# Shaping a nanobody against a Mucilaginibacter nucleotidyltransferase domain-containing protein

A surface that mixes aromatic and aliphatic side chains with carboxylates poses a double problem: a binder must cover the nonpolar groups without stripping water from charges it cannot pair. Such a site lies on this target, a nucleotidyltransferase domain-containing protein from Mucilaginibacter, possibly represented here by a single domain. All structures and binding effects below were computed, and none were measured.

Target sequence: MDAIVADNLEEIKLLMQKHGVVKASLFGSAAKDTMTAESDVDFLVNFDSGLSIAEYGDNYFELIYALENLLQREVEIIAEKTLSNPYLIESINNSKVSLL

Starting nanobody (VHH): DVQLVESGGGSVQAGGSLRLSCAASGKYVSKYRMGWFRQAPGKEREGVAAGSRNGRFTYYADSVKGRFTVSLDNAENTVYLQMNSLKPEDTALYYCAAAFSIFGDNDEEDLYVYWGQGTQVTVSS

The two are predicted to dock like this:
Amino acid sequence: MDAIVADNLEEIKLLMQKHGVVKASLFGSAAKDTMTAESDVDFLVNFDSGLSIAEYGDNYFELIYALENLLQREVEIIAEKTLSNPYLIESINNSKVSLL
Amino acid sequence: DVQLVESGGGSVQAGGSLRLSCAASGKYVSKYRMGWFRQAPGKEREGVAAGSRNGRFTYYADSVKGRFTVSLDNAENTVYLQMNSLKPEDTALYYCAAAFSIFGDNDEEDLYVYWGQGTQVTVSS
């Protein structure tokens, strides 16, 4: 786990929970300790299933901008239910690190 | 609020080409995935093409693969659909749509929360 995530882990978890995330994992270069200066920080998340469409949208955008401000780099947030490519799913599962 | 404005529809002979544009404006537009749907009279709306903003993932319906190309201008928040080798069965009302968080090749309609008014494409034989 890259230091940028490890050093901010408690605040990342608080932001995730504040914005309706019930499960979260780090994946990609930040999870593999292969980050460069241009790397995004990639999170795989599950939102609370009781959210309305409007609540989901507000939580997604508020969370992504809060994380970008905290980490001072681009963040990708992926809802697990939007994954369909089995090779991508396998790649993420092989490297992901549970955060929440 | 996000607003989507389509343009570029019209009438064309079979075998011809059209380029649709969709300009997006509003809060958080740079964080949306953009896609194209179409609805022919008496048919259900179907996904046509979509692309992630970073270009890593695209989706095309089987009926349009090799003929249609989706592209995105991030600086202008505009998505394009280049439609080549048009057929009469491509005749439909074409909608631009935006989704909160789609990653990969999933093109499920219920993830799209903002929709344009649509632009008519008519292909005569």

Numbering runs sequentially along each chain, not by an antibody scheme. Every swap was made in the nanobody's binding loops (CDRs) and compared with the working design, the best so far. Initially this was the starting nanobody, which could not be placed reliably on the target.

## Trial 1: p.Asp105Glu

Asp105, in CDR3, had no assignable partner. The predicted affinity of the glutamate variant came out behind the working design. The swap kept the charge and lengthened the side chain, so reach may have mattered, but there was no dependable pose to check.

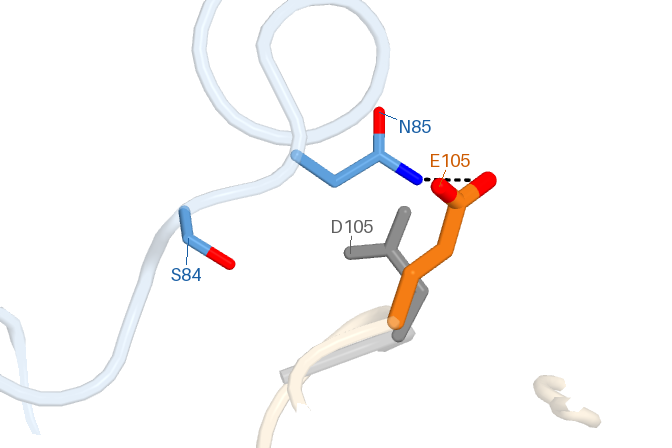
The p.Asp105Glu swap near target Ser84 and Asn85, with the old side chain gray, the new one orange and target residues blue. Throughout, dashed lines are the polar contacts of just the one model drawn; the text follows the consensus of the predictions, so the two can differ.

## Trial 2: p.Tyr28Asn + p.Arg56Lys + p.Ser101Tyr

These swaps touched CDR1, CDR2 and CDR3 respectively, at residues whose contacts were unknown. The computed binding call was essentially no change, and the set was not kept. The pose remained uncertain; each swap may have been harmless, or their effects may have cancelled.

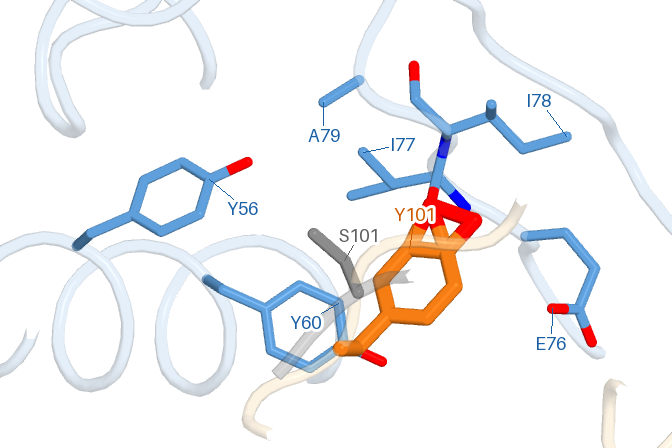
The p.Ser101Tyr swap with target Tyr56, Tyr60 and Glu76 to Ala79.

## Trial 3: p.Asn54Ser

Asn54, in CDR2, likewise had no known partner. With serine there, the binder was predicted to bind about as well as before, and asparagine stayed. No clear pose emerged, although both side chains are small hydrogen bonders, which may explain the tolerance.

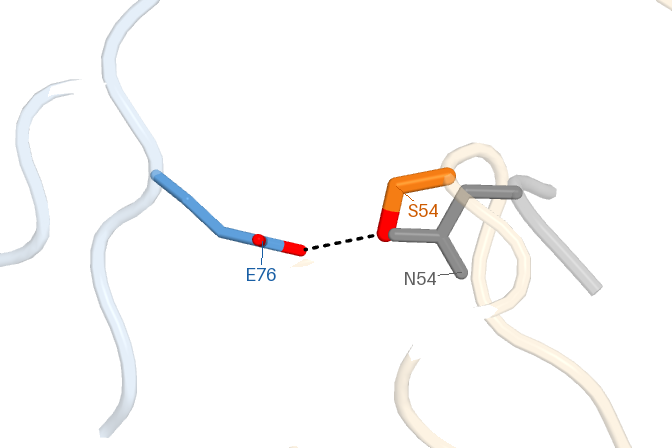
The p.Asn54Ser swap beside target Glu76.

## Trial 4: p.Phe100Trp + p.Phe103Trp + p.Leu111Ser

Two CDR3 phenylalanines were enlarged and a leucine in the same loop made polar, all without known contacts. Modelled affinity fell behind the working design. The larger rings may have fitted poorly, but the variant had no reliable placement and no swap could be singled out.

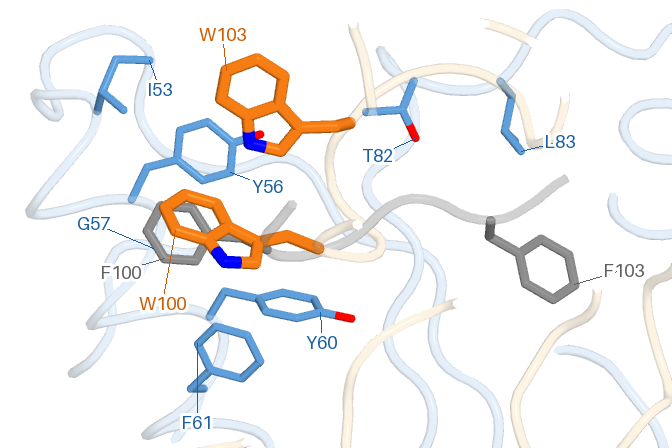
The p.Phe100Trp and p.Phe103Trp swaps with target residues including Tyr56, Tyr60, Phe61 and Thr82.

## Trial 5: p.Phe100Asn + p.Ser101Asn + p.Phe103Ile

The same phenylalanines, still unplaced, gave way to nonaromatic residues, while Ser101 became an amide. The predicted binding call was a loss. Removing the rings reduced the nonpolar surface available for burial, a plausible cost that the unresolved pose could not confirm.

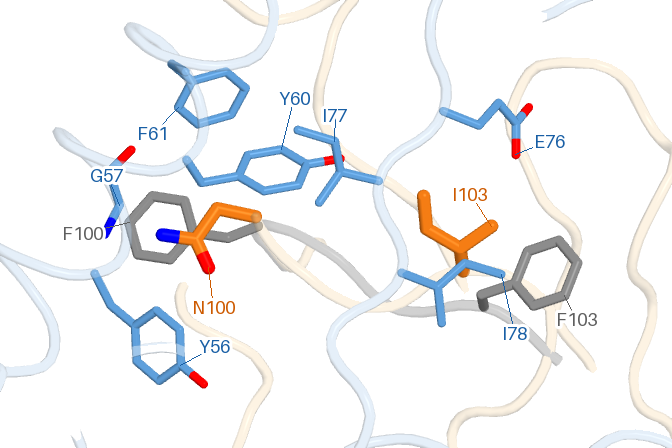
The p.Phe100Asn and p.Phe103Ile swaps with target residues including Tyr56, Tyr60, Phe61 and Ile78.

## Trial 6: p.Tyr32Glu

Tyr32, a CDR1 aromatic with no established contact, became acidic. The binder ended up with worse predicted binding, again without a trustworthy pose. Either losing the ring or presenting a carboxylate to an already acidic target could have been responsible.

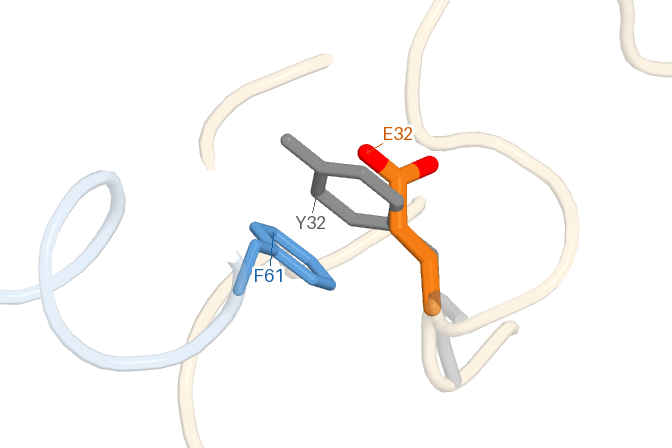
The p.Tyr32Glu swap beside target Phe61.

## Trial 7: p.Leu111Thr

Leu111, late in CDR3, had no identified partner. The threonine variant came out about even in predicted affinity and was not adopted. Its placement was unsettled, but the result suggested that leucine's bulk contributed little.

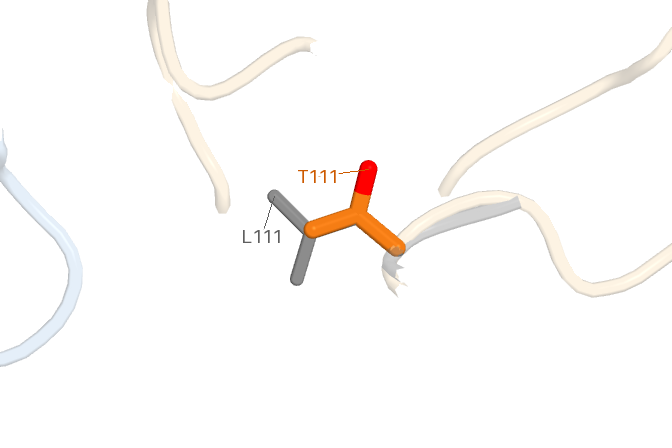
The p.Leu111Thr swap, with the old binder laid onto the new pose and no target residue close enough to draw.

## Trial 8: p.Tyr28Gly + p.Ser30Asp + p.Phe100Tyr

CDR1 lost a ring and gained an acid, while Phe100 acquired a hydroxyl; none had defined contacts. The computed binding call was a loss. With the pose still ambiguous, the cost could not be divided among the swaps.

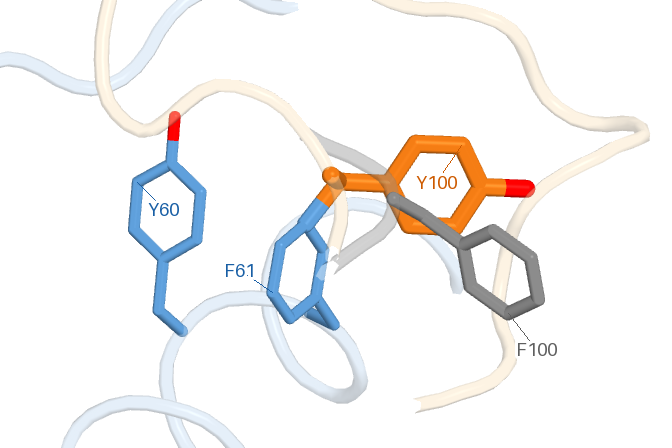
The p.Phe100Tyr swap near target Tyr60 and Phe61, with the old binder laid onto the new pose.

## Trial 9: p.Leu111Ala

Leu111, still without a known partner, was trimmed to a methyl group. The binder was expected to bind about as well as before, and leucine remained. No firm pose appeared, but alanine and threonine together suggested a position indifferent to a smaller side chain.

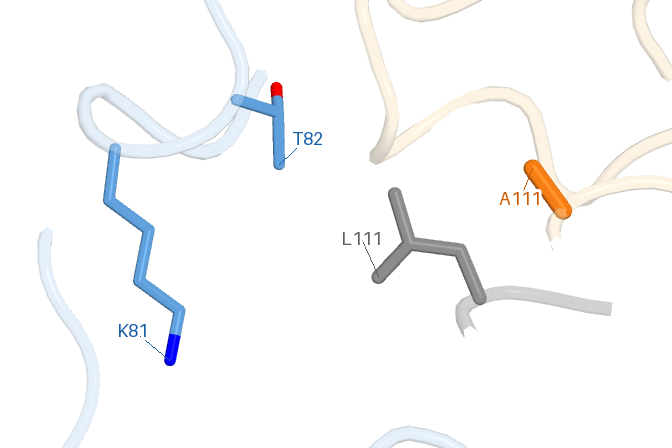
The p.Leu111Ala swap with target Lys81 and Thr82.

## Trial 10: p.Tyr28Leu + p.Phe100Gln + p.Ser101Trp

This set removed rings at positions 28 and 100 and added one at 101, where contacts were all undetermined. Predicted affinity came out behind the working design. The new tryptophan apparently did not compensate for the other changes and may itself have hurt; no credible pose was available to decide.

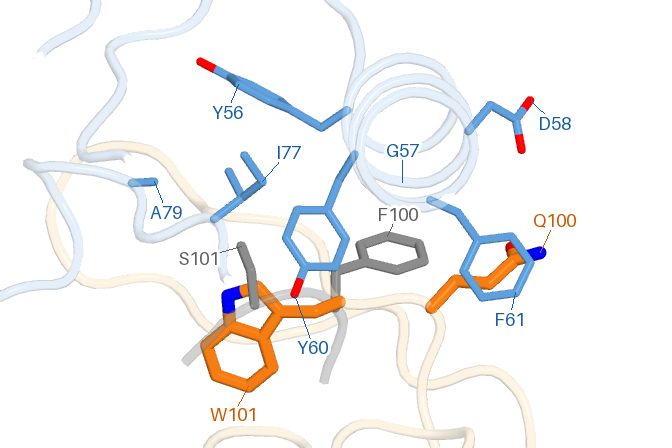
The p.Phe100Gln and p.Ser101Trp swaps with target residues including Tyr56, Tyr60, Phe61 and Ile77.

## Trial 11: p.Phe100Ser

Phe100, its partners unknown, was now changed alone. The modelled binding call was a loss. Although the pose stayed uncertain, this isolated the position and suggested that a small polar group could not replace its ring.

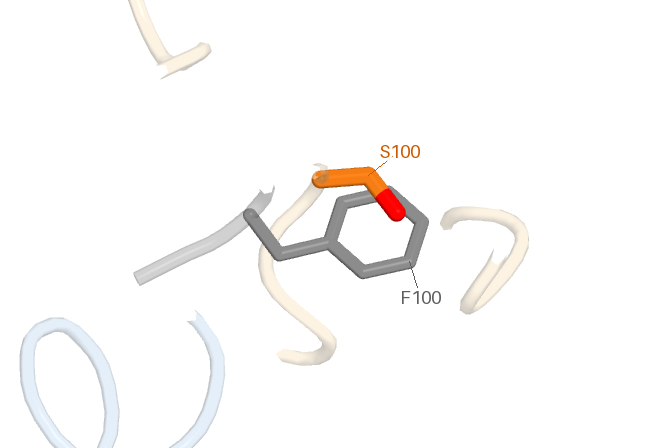
The p.Phe100Ser swap, with the old binder laid onto the new pose and no target residue within drawing range.

## Trial 12: p.Tyr28Ser

Tyr28, also without assigned contacts, lost its ring but kept a hydroxyl. The binder ended up binding worse in the prediction, with no reliable placement. The ring may have been useful, although asparagine here had been tolerated alongside the other swaps of trial 2.

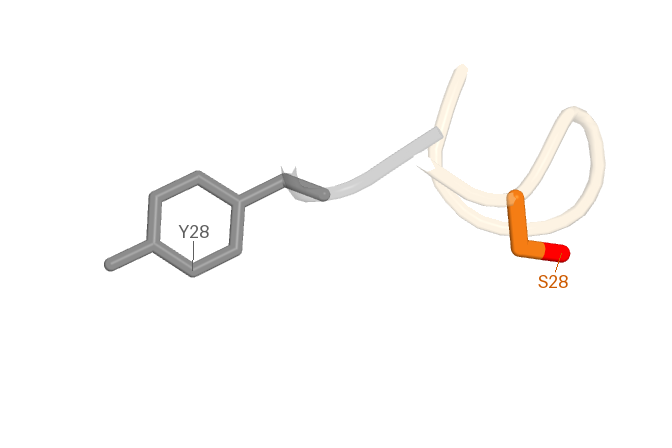
The p.Tyr28Ser swap, with the old binder laid onto the new pose and no target residue near enough to show.

## Trial 13: p.Ser52Arg + p.Phe100Tyr + p.Ile102Leu

A long cation replaced Ser52 in CDR2, while Phe100 gained a hydroxyl and Ile102 changed its branching in CDR3. None of the old residues had known contacts. Predicted affinity came out ahead, and this variant became the working design.

A defined pose now appeared. Arg52 formed a salt bridge with Glu76 on a target strand. Tyr100 lay against the target's helical Gly57, Tyr60 and Phe61. Leu102 nestled against target Tyr60 and Ala79, paired its backbone with that of Ala79, and made a backbone hydrogen bond to Thr82.

Charge pairing beside nonpolar burial probably suited this mixed surface, but the gain belonged to the set. Indeed, p.Phe100Tyr had also been part of the predicted loss in trial 8.

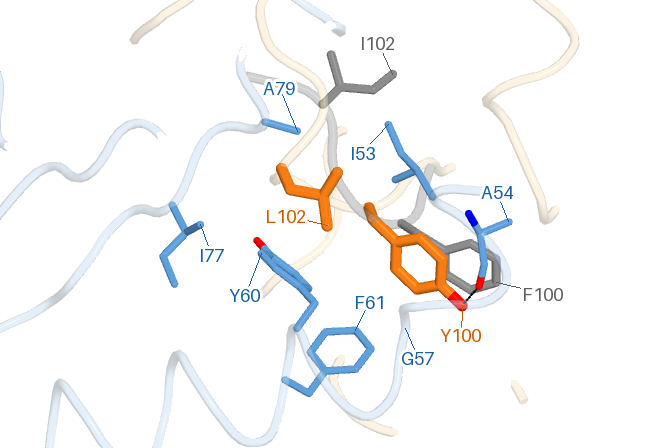
The p.Phe100Tyr and p.Ile102Leu swaps with target residues including Gly57, Tyr60, Phe61 and Ala79, the old binder laid onto the new pose.

## Trial 14: p.Tyr100Phe + p.Ser101Trp + p.Asn106Tyr

In CDR3, Tyr100 had covered target Gly57, Tyr60 and Phe61, and Ser101 had hydrogen-bonded to Tyr60. Asn106 had rested on target Thr82, with a hydrogen bond between their backbones. The computed binding call was a loss, and the swaps were discarded.

The pose became indeterminate again. Large rings at 101 and 106 may have crowded the loop, though the missing hydroxyl at 100 could also have contributed.

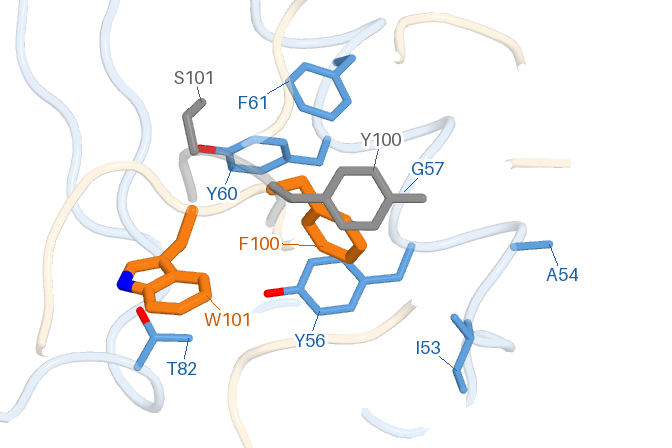
The p.Tyr100Phe and p.Ser101Trp swaps with target residues including Tyr56, Gly57, Tyr60 and Phe61.

## Trial 15: p.Asn106Thr

Asn106 had touched Thr82 in a target loop and bonded to its backbone. With threonine, the binder ended up with far better predicted binding, and the swap entered the working design.

Thr106 kept the same contacts, so they did not explain so large a gain. Elsewhere, binder Lys31 gained packing and a backbone hydrogen bond with target Tyr60, and binder Phe57 reached target Leu83, while Leu102 lost its bond to Thr82. Threonine's β-branch may have restrained CDR3 and helped the neighboring loops settle.

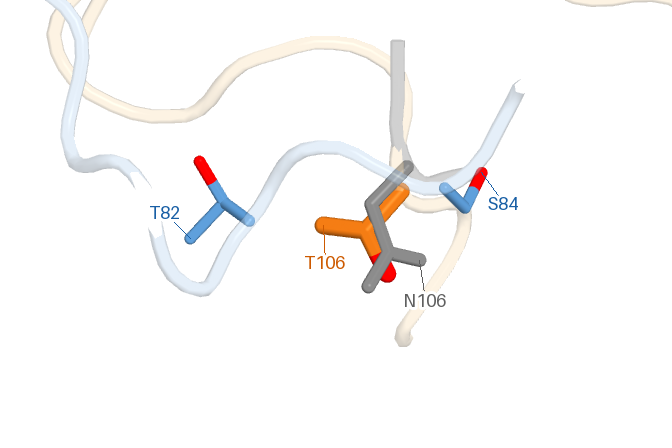
The p.Asn106Thr swap beside target Thr82 and Ser84.

## Trial 16: p.Arg52Gly

Arg52, in CDR2, had formed the salt bridge with target Glu76. The glycine variant came out behind in predicted affinity, so arginine stayed.

Gly52 made no lasting contact. Binder Arg53 also lost its salt bridge with target Glu74, and Leu102 withdrew from Phe47 and Tyr56. New hydrogen bonds (Ser101 to target Tyr60, Leu102 backbone to Thr82) and packing of Phe103 on target Ile53 did not compensate. Arg52 therefore seemed to position the binder as well as pair a charge, although glycine's flexibility may have added to the cost.

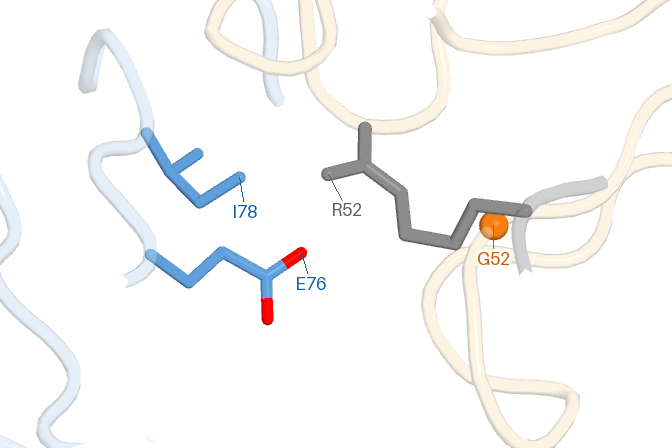
The p.Arg52Gly swap with target Glu76 and Ile78.

## The resulting design

The best design carried p.Ser52Arg + p.Phe100Tyr + p.Ile102Leu + p.Asn106Thr. Its predicted binding was far better than the starting nanobody's, with moderate confidence in the modelled interface.

Final sequence: DVQLVESGGGSVQAGGSLRLSCAASGKYVSKYRMGWFRQAPGKEREGVAAGRRNGRFTYYADSVKGRFTVSLDNAENTVYLQMNSLKPEDTALYYCAAAYSLFGDTDEEDLYVYWGQGTQVTVSS

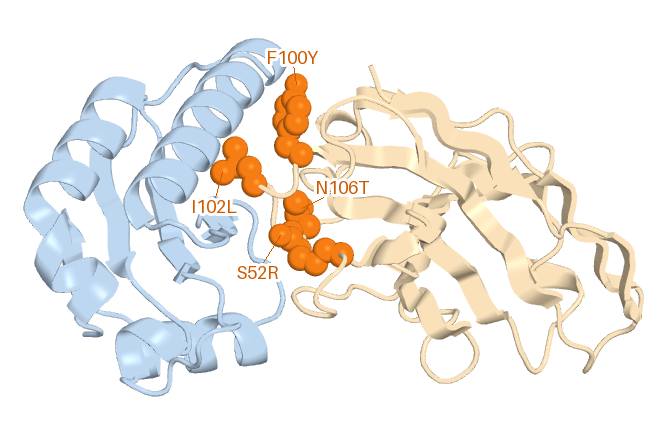
The whole final complex, with the target pale blue, the binder pale orange and side chains that differ from the start as orange spheres.

## What this target wants from a binder

The predictions favored aromatic and aliphatic cover for the target's nonpolar face. Binder Tyr28, Tyr32 and Tyr100 converged on target Phe61, while Leu102 fitted among Phe47, Tyr56, Tyr60 and Ile77 to Ala79. Binder Phe103 met Tyr56 and Thr82, and Phe57 covered Phe27, Ile78, Leu83 and Leu88.

At the target's acids, they favored cations. Arg52 paired with Glu76, Arg53 with Glu74, Arg56 with Asp42 and Glu76, and Lys31 with Glu68. Only Arg52 among these was tested alone.

Along the target loop from Thr82 to Asn85, they favored compact residues making hydrogen bonds, largely through backbone: Gly104, Asp105 and especially Thr106.

The predictions disfavored serine at binder positions 28 and 100, glutamate at 32 and 105, and glycine at 52. Tryptophan in CDR3 appeared only in combinations predicted to bind worse, which was weaker evidence against it. Positions 54 and 111 tolerated smaller side chains, at least in the starting nanobody.